The target is the GNAT domain toxin component of a bacterial toxin-antitoxin system.

Target sequence: MIVAENEQGALAAFMGIEGQKLEMLFISPEERERGLERKLFQYGMEKFAVNTLGVNEQNPQANGFYEHMGFQVFKRTDHDEQGNPYPILYMRPV

Starting binder: MDVEEEEFEDGIRIYILKKVDRPLFRLLKRLARGEISVEEAREYLMDYYEQLPSSSSSPKEILKKIVKAVKYFRPLQ

Predicted starting complex, target first:
């Protein structure tokens, strides 16, 4: 788990990595337009060799973010890992 | 729990938490993908937060912040 705090010690973002897969990236609303999510994801790629992730198909903002970071969809499932009807887009570097 | 600390950019500090509780990690993963709502996870998150020591070390204080923040933060999944 990688956790980012601002200068005041407040939580700004956190990122969960398992192996080379990004499992989560949460960002504070106050930080979303300041580029912290981009810098933190780049850190994950550079230091933890992140090379895969999944996004909810119903969250096109997330898909657009990772496409901008050089990832592309390579697999889609109709259901999540628990079998619920939440489609997942799996992404890897171009 | 082992914690590494780094200065990042623009006054941001990064903490690397190794071996986070597996049940918590799996729950946060599911929340990130929208597989469950914060309301569905609420009892677990509240119980987890309450079992953390009040005078915990820096690593457990970071986990408390995460549990508290998850309902306000937006996932990129």
């Amino acid at each position: 788990m990688i956790v980012a705090e601002n200068e005041q010690g407040a939580l700004a973002a956190f990122m969960g990595i398992e192996g080379q897969k990004l499992e989560m990236l949460f960002i504070s609303p106050e930080e979303r337009e300041r580029g912290l999510e981009r810098k933190l994801f780049q850190y994950g790629m550079e230091k933890f060799a992140v090379n895969t992730l999944g996004v909810n198909e119903q969250n096109p903002q997330a898909n657009g973010f990772y496409e901008h970071m050089g990832f592309q969809v390579f697999k889609r499932t109709d259901h999540d890992e628990q079998g619920n009807p939440y489609p997942i887009l799996y992404m890897r570097p171009v | 729990m082992d914690v590494e600390e780094e200065e990042f950019e623009d006054g941001i500090r990064i903490y690397i938490l190794k071996k986070v509780d597996r049940p918590l990690f799996r729950l946060l993963k599911r929340l990130a993908r929208g597989e469950i709502s914060v309301e569905e996870a609420r009892e677990y998150l509240m119980d987890y937060y309450e079992q953390l020591p009040s005078s915990s070390s820096s690593p457990k204080e970071i986990l408390k912040k995460i549990v508290k923040a998850v309902k306000y933060f937006r996932p990129l999944q």

All structures and binding effects described here are computed predictions, not measurements.

## Round 1

Q: Is the binder edit Phe73Leu likely to harm binding?

A: No, it is predicted to help. In this loop position, leucine keeps phenylalanine's contacts with target Ala13, Phe14, Phe26, Ile27 and Ser28, giving up Leu11 and Ala12. The smaller side chain may fit this largely nonpolar patch more comfortably. This design becomes the template, the base for further edits until a variant improves on it.

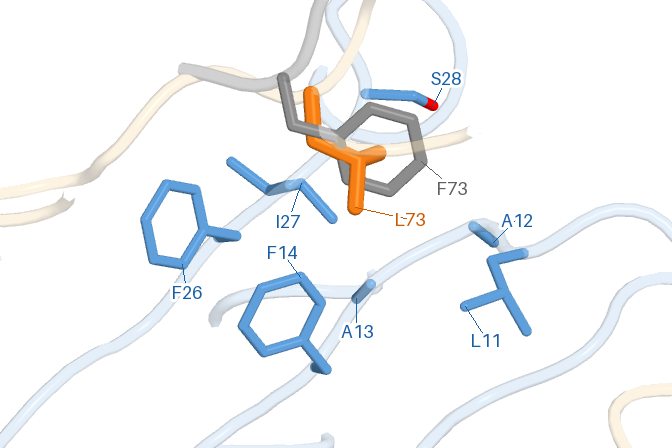
Phe73Leu near target Phe14, Phe26 and Ile27, with the old side chain gray, the new one orange and target residues blue. Here and below, any dashes link polar atoms that lie close in one sampled model; the discussion ignores those that don't recur across predictions.

## Round 2

Q: Does a variant with Glu9Lys, Phe25His and Glu35Asn bind better or worse than the template?

A: Neither, it is predicted to bind about the same. Strand position 9 only grazes target Lys39 either way, and helix position 25 loses target Glu18. In a loop, Asn35 replaces a like-charge encounter with hydrogen bonds to target Asp80 and Asn84. Gains and losses may cancel, and the template stays.

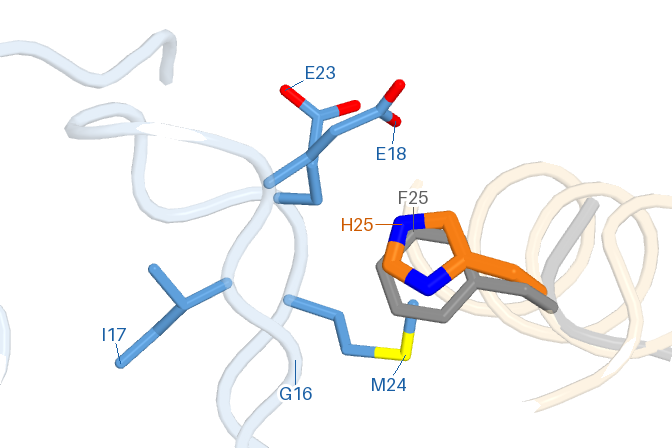
Phe25His near target Glu18, Glu23 and Met24.

## Round 3

Q: Does Glu35Tyr strengthen or weaken the complex?

A: It is predicted to weaken it. Tyrosine removes the like charge beside target Asp80, hydrogen-bonds to that residue and packs against target Tyr86. These favorable-looking contacts do not explain the decline, although binder Ile14 also loses touch with target Ile2.

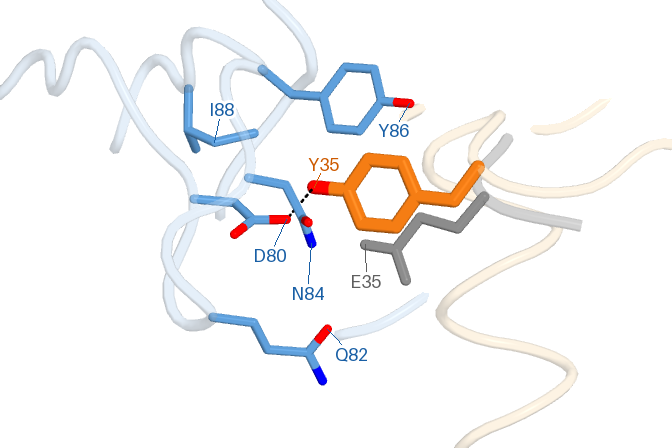
Glu35Tyr near target Asp80 and Tyr86.

## Round 4

Q: Is Tyr15Asn likely to reinforce the interaction?

A: No, it is likely to undermine it. Position 15 lies in the binder's second strand, which pairs with a target strand. Asparagine keeps the backbone hydrogen bond to target Val3 but loses tyrosine's hydrogen bond and packing with target Glu5. That loss alone may not account for the result.

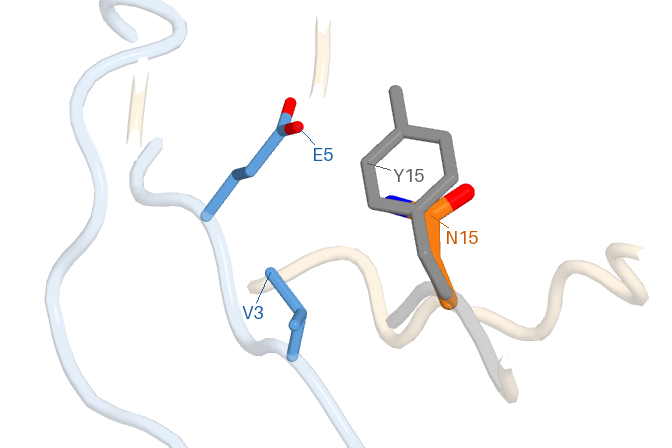
Tyr15Asn near target Val3 and Glu5.

## Round 5

Q: Would Tyr15Lys, Leu73Phe and Leu76Ile together make the binder worse or better?

A: Worse, by prediction. Lys15 trades a hydrogen bond for a salt bridge with target Glu5, and Ile76, in the terminal loop, keeps leucine's contacts while adding target Ile27. Phe73 undoes the gain of round 1, making it a plausible cause, though the effects cannot be separated.

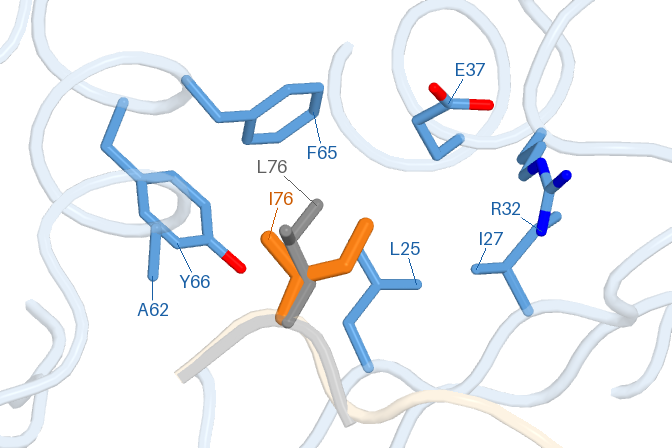
Leu76Ile near target Leu25, Ile27, Phe65 and Tyr66.

## Round 6

Q: Would you expect Lys29Met to loosen the binder's hold?

A: Yes, the modelled hold is far looser. In the first helix, methionine still lies against target Glu23 and adds Met24. However, it removes a positive charge from an acidic neighborhood, which may matter more than the extra packing.

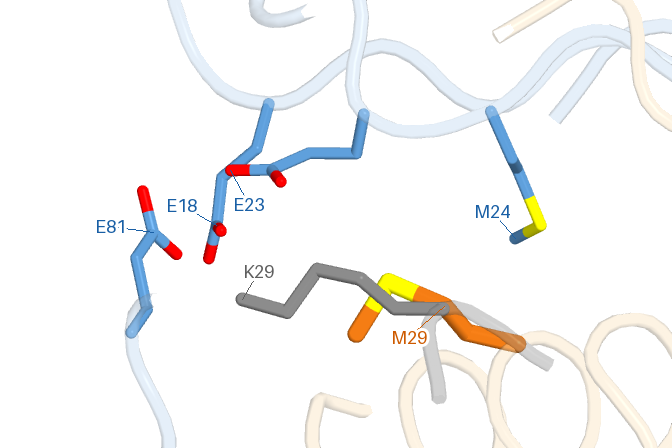
Lys29Met near target Glu18, Glu23, Met24 and Glu81.

## Round 7

Q: Are Leu28Ile, Ile62Leu and Tyr72Gln likely to harm binding?

A: Yes, they are likely harmful together. In the first helix, Ile28 loses target Phe14. In the third, Leu62 only brushes target Val3, while Gln72 gives up tyrosine's hydrogen bond to the target Leu11 backbone and its packing on Ser28. Any of these losses could contribute.

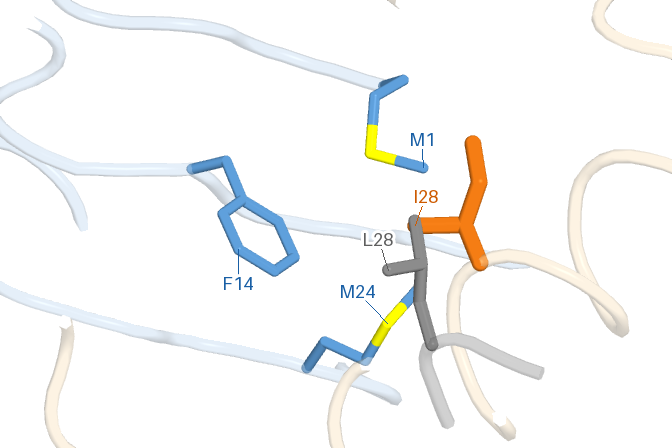
Leu28Ile near target Met1, Phe14 and Met24.

## Round 8

Q: Does a variant with Glu9Met, Arg30Asn and Leu76Ala bind better or worse than the template?

A: Far worse, the prediction says. Met9 gains packing on target Leu36 and Lys39, and helix position 30 loses only a marginal contact. Ala76 still holds target Leu25 but no longer reaches Glu37, Ala62, Phe65 or Tyr66. Emptying this largely hydrophobic pocket is the likeliest cause, though it is not tested alone.

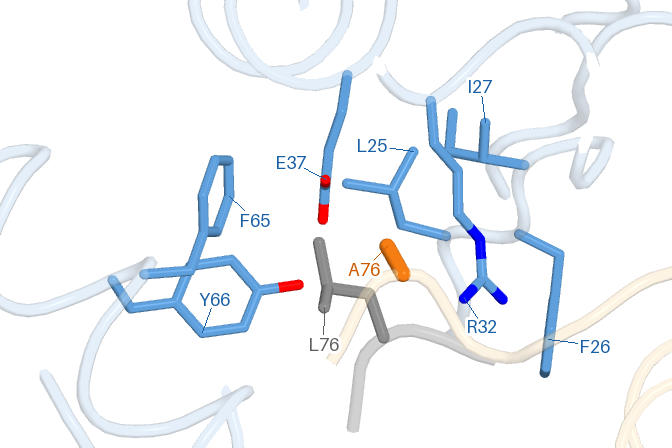
Leu76Ala near target Leu25, Glu37, Phe65 and Tyr66.

## Round 9

Q: Do Ile14Leu, Glu35Tyr and Ile66Met strengthen or weaken the complex?

A: They are predicted to strengthen it. Strand residue Leu14 keeps isoleucine's contacts with target Ile2, Ala4 and Tyr43. Tyr35 again engages target Asp80 and Tyr86, and in the third helix the flexible Met66 rests on target Phe14 instead of Leu11. Since Glu35Tyr alone is unfavorable, the gain probably comes from the other edits or from the combination. All three enter the new template.

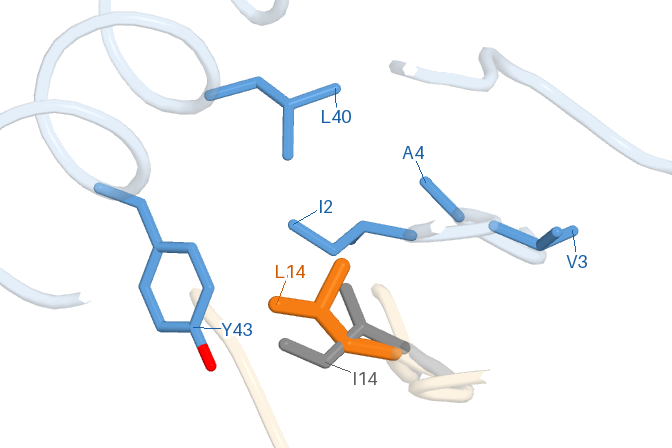
Ile14Leu near target Ile2, Ala4 and Tyr43.

## Round 10

Q: Are Asp10Glu, Tyr15Asp and Leu28Ile likely to reinforce the interaction?

A: No, they are likely to undermine it severely. The binder shifts on the target. Loop residue Glu10 loses aspartate's salt bridge with target Lys39, and Asp15 loses all steady contact, including its backbone pairing. Ile28 keeps target Phe14 and Met24 and adds Phe26. The shift makes blame hard to assign.

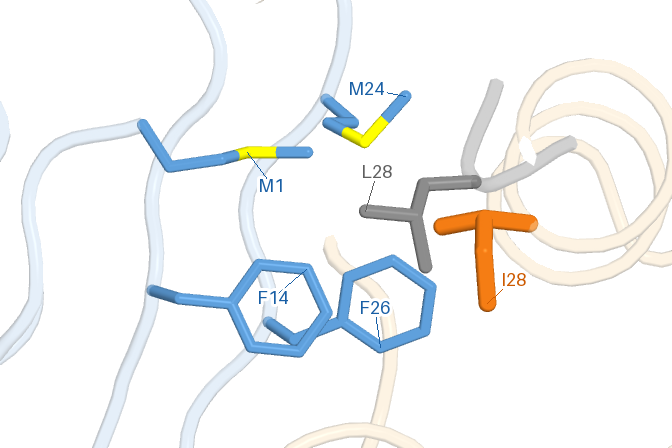
Leu28Ile near target Phe14, Met24 and Phe26.

## Round 11

Q: Would Leu28Ile alone make the binder worse or better?

A: Far worse, as computed. Isoleucine keeps target Met24 but trades Phe14 for Met1, and nearby binder Leu31 loses target Phe26. Branching next to the backbone suits helices less well and may disturb the packing of this whole face. This edit could also explain much of rounds 7 and 10.

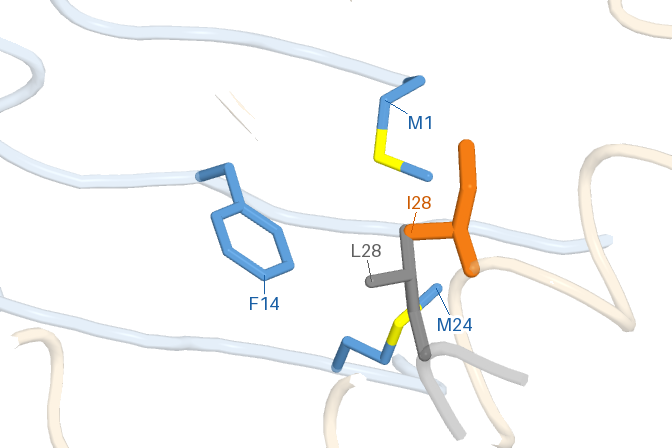
Leu28Ile near target Met1, Phe14 and Met24.

## Round 12

Q: Would you expect Tyr35Lys, Pro75Arg and Leu76Ser to loosen the hold?

A: Yes, it is expected to loosen greatly. Lys35 only skims target Asp80 and Tyr86, while loop residue Arg75 packs on target Phe26 as proline does. Small, polar Ser76 loses both the pocket and the backbone hydrogen bond to target Leu25. As in round 8, this points to position 76 without isolating it.

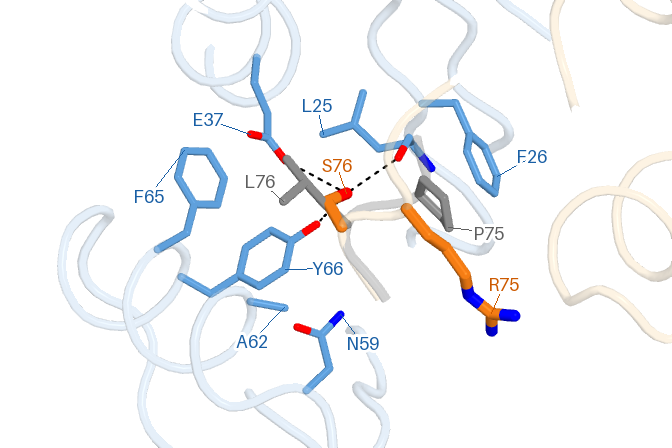
Leu76Ser and Pro75Arg near target Leu25, Phe26, Phe65 and Tyr66.

## Round 13

Q: Are Phe8Gln, Lys65Phe and Gln77Leu likely to harm binding?

A: Yes, they are predicted to harm it. In the first strand, Gln8 loses the ring's packing on target Leu36 and Tyr43. In the third helix, Phe65 cannot keep lysine's salt bridge with target Glu5 or its hydrogen bond to Gly9. Terminal Leu77 drops hydrogen bonds to target Glu23, Gly54 and Asn59. Each swap plausibly mismatches its site's polarity.

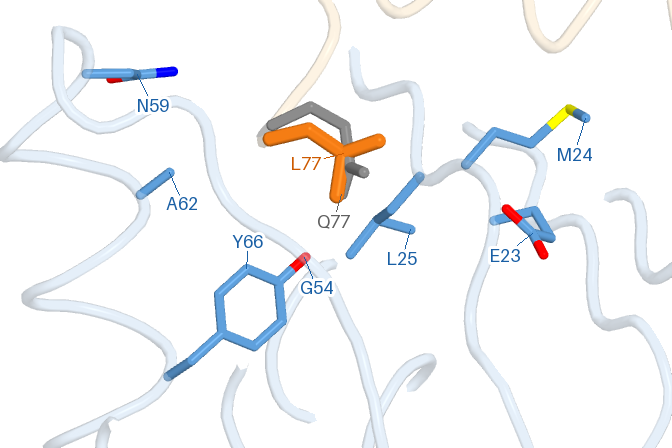
Gln77Leu near target Glu23, Met24, Gly54 and Asn59.

## Round 14

Q: Does a variant with Asp10Glu, Tyr72Gly and Pro75Arg bind better or worse than the template?

A: Worse; predicted binding drops. Glu10 again loses the salt bridge with target Lys39, and Arg75 again keeps target Phe26. Gly72 gives up tyrosine's hold on target Leu11 and Ser28, and may also make the helix less stable. Their separate shares are unknown.

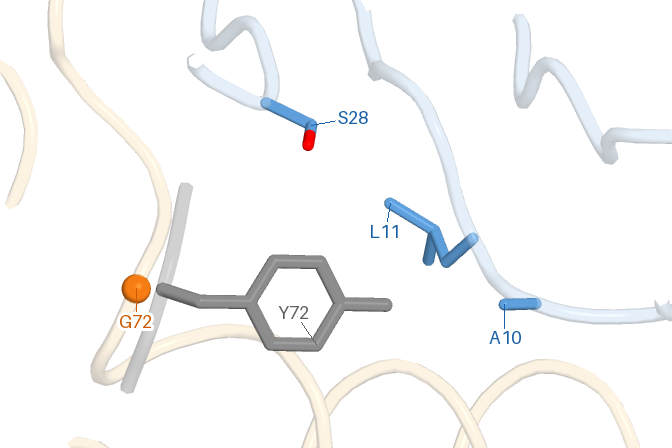
Tyr72Gly near target Leu11 and Ser28.

## Round 15

Q: Does Leu73Tyr strengthen or weaken the complex?

A: It is predicted to weaken it greatly. Tyrosine hydrogen-bonds to the target Leu11 backbone and reaches Pro29, but leaves Ala12, Ala13 and Phe14, where leucine packs. Together with round 1, this suggests that an aromatic ring fits the site less well than leucine.

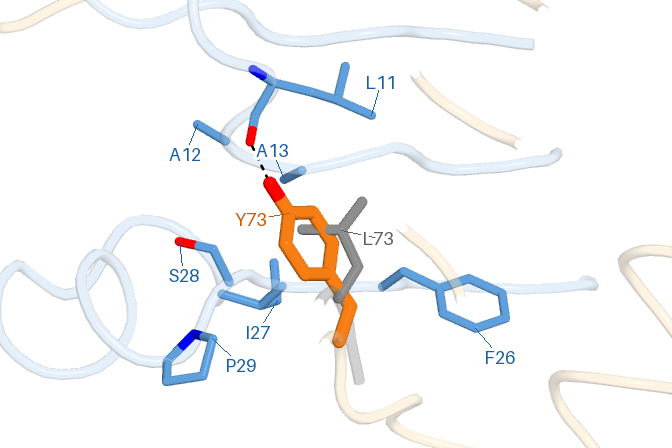
Leu73Tyr near target Leu11, Ala12, Ala13 and Pro29.

## Round 16

Q: Is Ala69Ile likely to reinforce the interaction?

A: No, it is likely to undermine it badly. Both side chains touch target Leu11 from the third helix. With isoleucine, however, binder Tyr72 loses its hydrogen bond to that residue and its packing on target Ser28, and binder Leu73 loses target Ala12. The added bulk probably pushes these neighbors out of place.

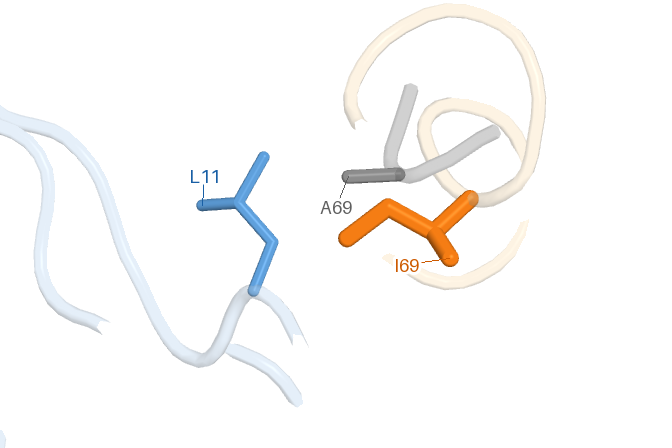
Ala69Ile near target Leu11.

## Round 17

Q: Would Tyr15Asp alone make the binder worse or better?

A: Neither, by prediction, so the template stays. Aspartate keeps the backbone bond to target Val3 but replaces tyrosine's contacts with a like charge near target Glu5. The contacts do not explain why this is tolerated when asparagine, on the earlier template, is not.

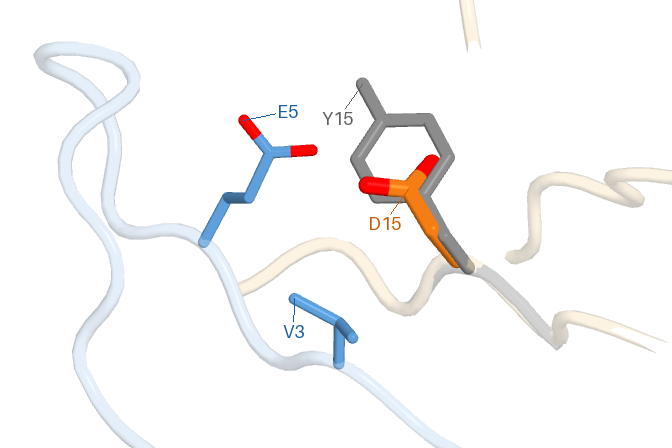
Tyr15Asp near target Val3 and Glu5.

## The final design

The best design is the round 9 template, carrying Ile14Leu, Glu35Tyr, Ile66Met and Phe73Leu. It is predicted to bind far better than the starting binder, with a confidently modelled interface.

Final binder: MDVEEEEFEDGIRLYILKKVDRPLFRLLKRLARGYISVEEAREYLMDYYEQLPSSSSSPKEILKKMVKAVKYLRPLQ

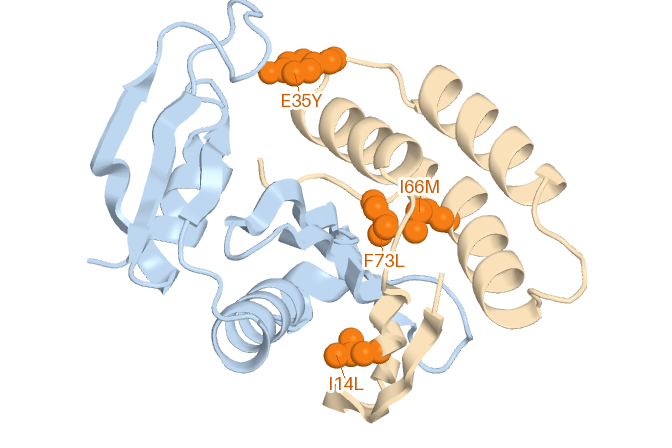
The final complex, with the target pale blue, the binder pale orange and side chains that differ from the start as orange spheres.

## What this target wants

The predictions favor a binder that pairs backbones with the target in two places: binder residues 13, 15 and 17 along target Glu5, Val3 and Met1, and binder residues 74 and 76 along target Ile27 and Leu25.

Around that frame, single edits favor leucine at binder positions 28 and 73, both against target Phe14, a small alanine at 69, and lysine at 29 near target Glu23. Combined edits suggest, less firmly, keeping Leu76 in the pocket by target Phe65 and Tyr66, aromatic residues at 8 and 72, and the polar bonds of Asp10, Lys65 and Gln77. Leu14, Tyr35 and Met66 are supported only as a set.

The predictions disfavor isoleucine at binder positions 28 and 69, aromatic rings at 73, methionine at 29 and probably small side chains at 76. An added hydrogen bond or contact is no promise of better predicted binding, especially when it displaces existing packing.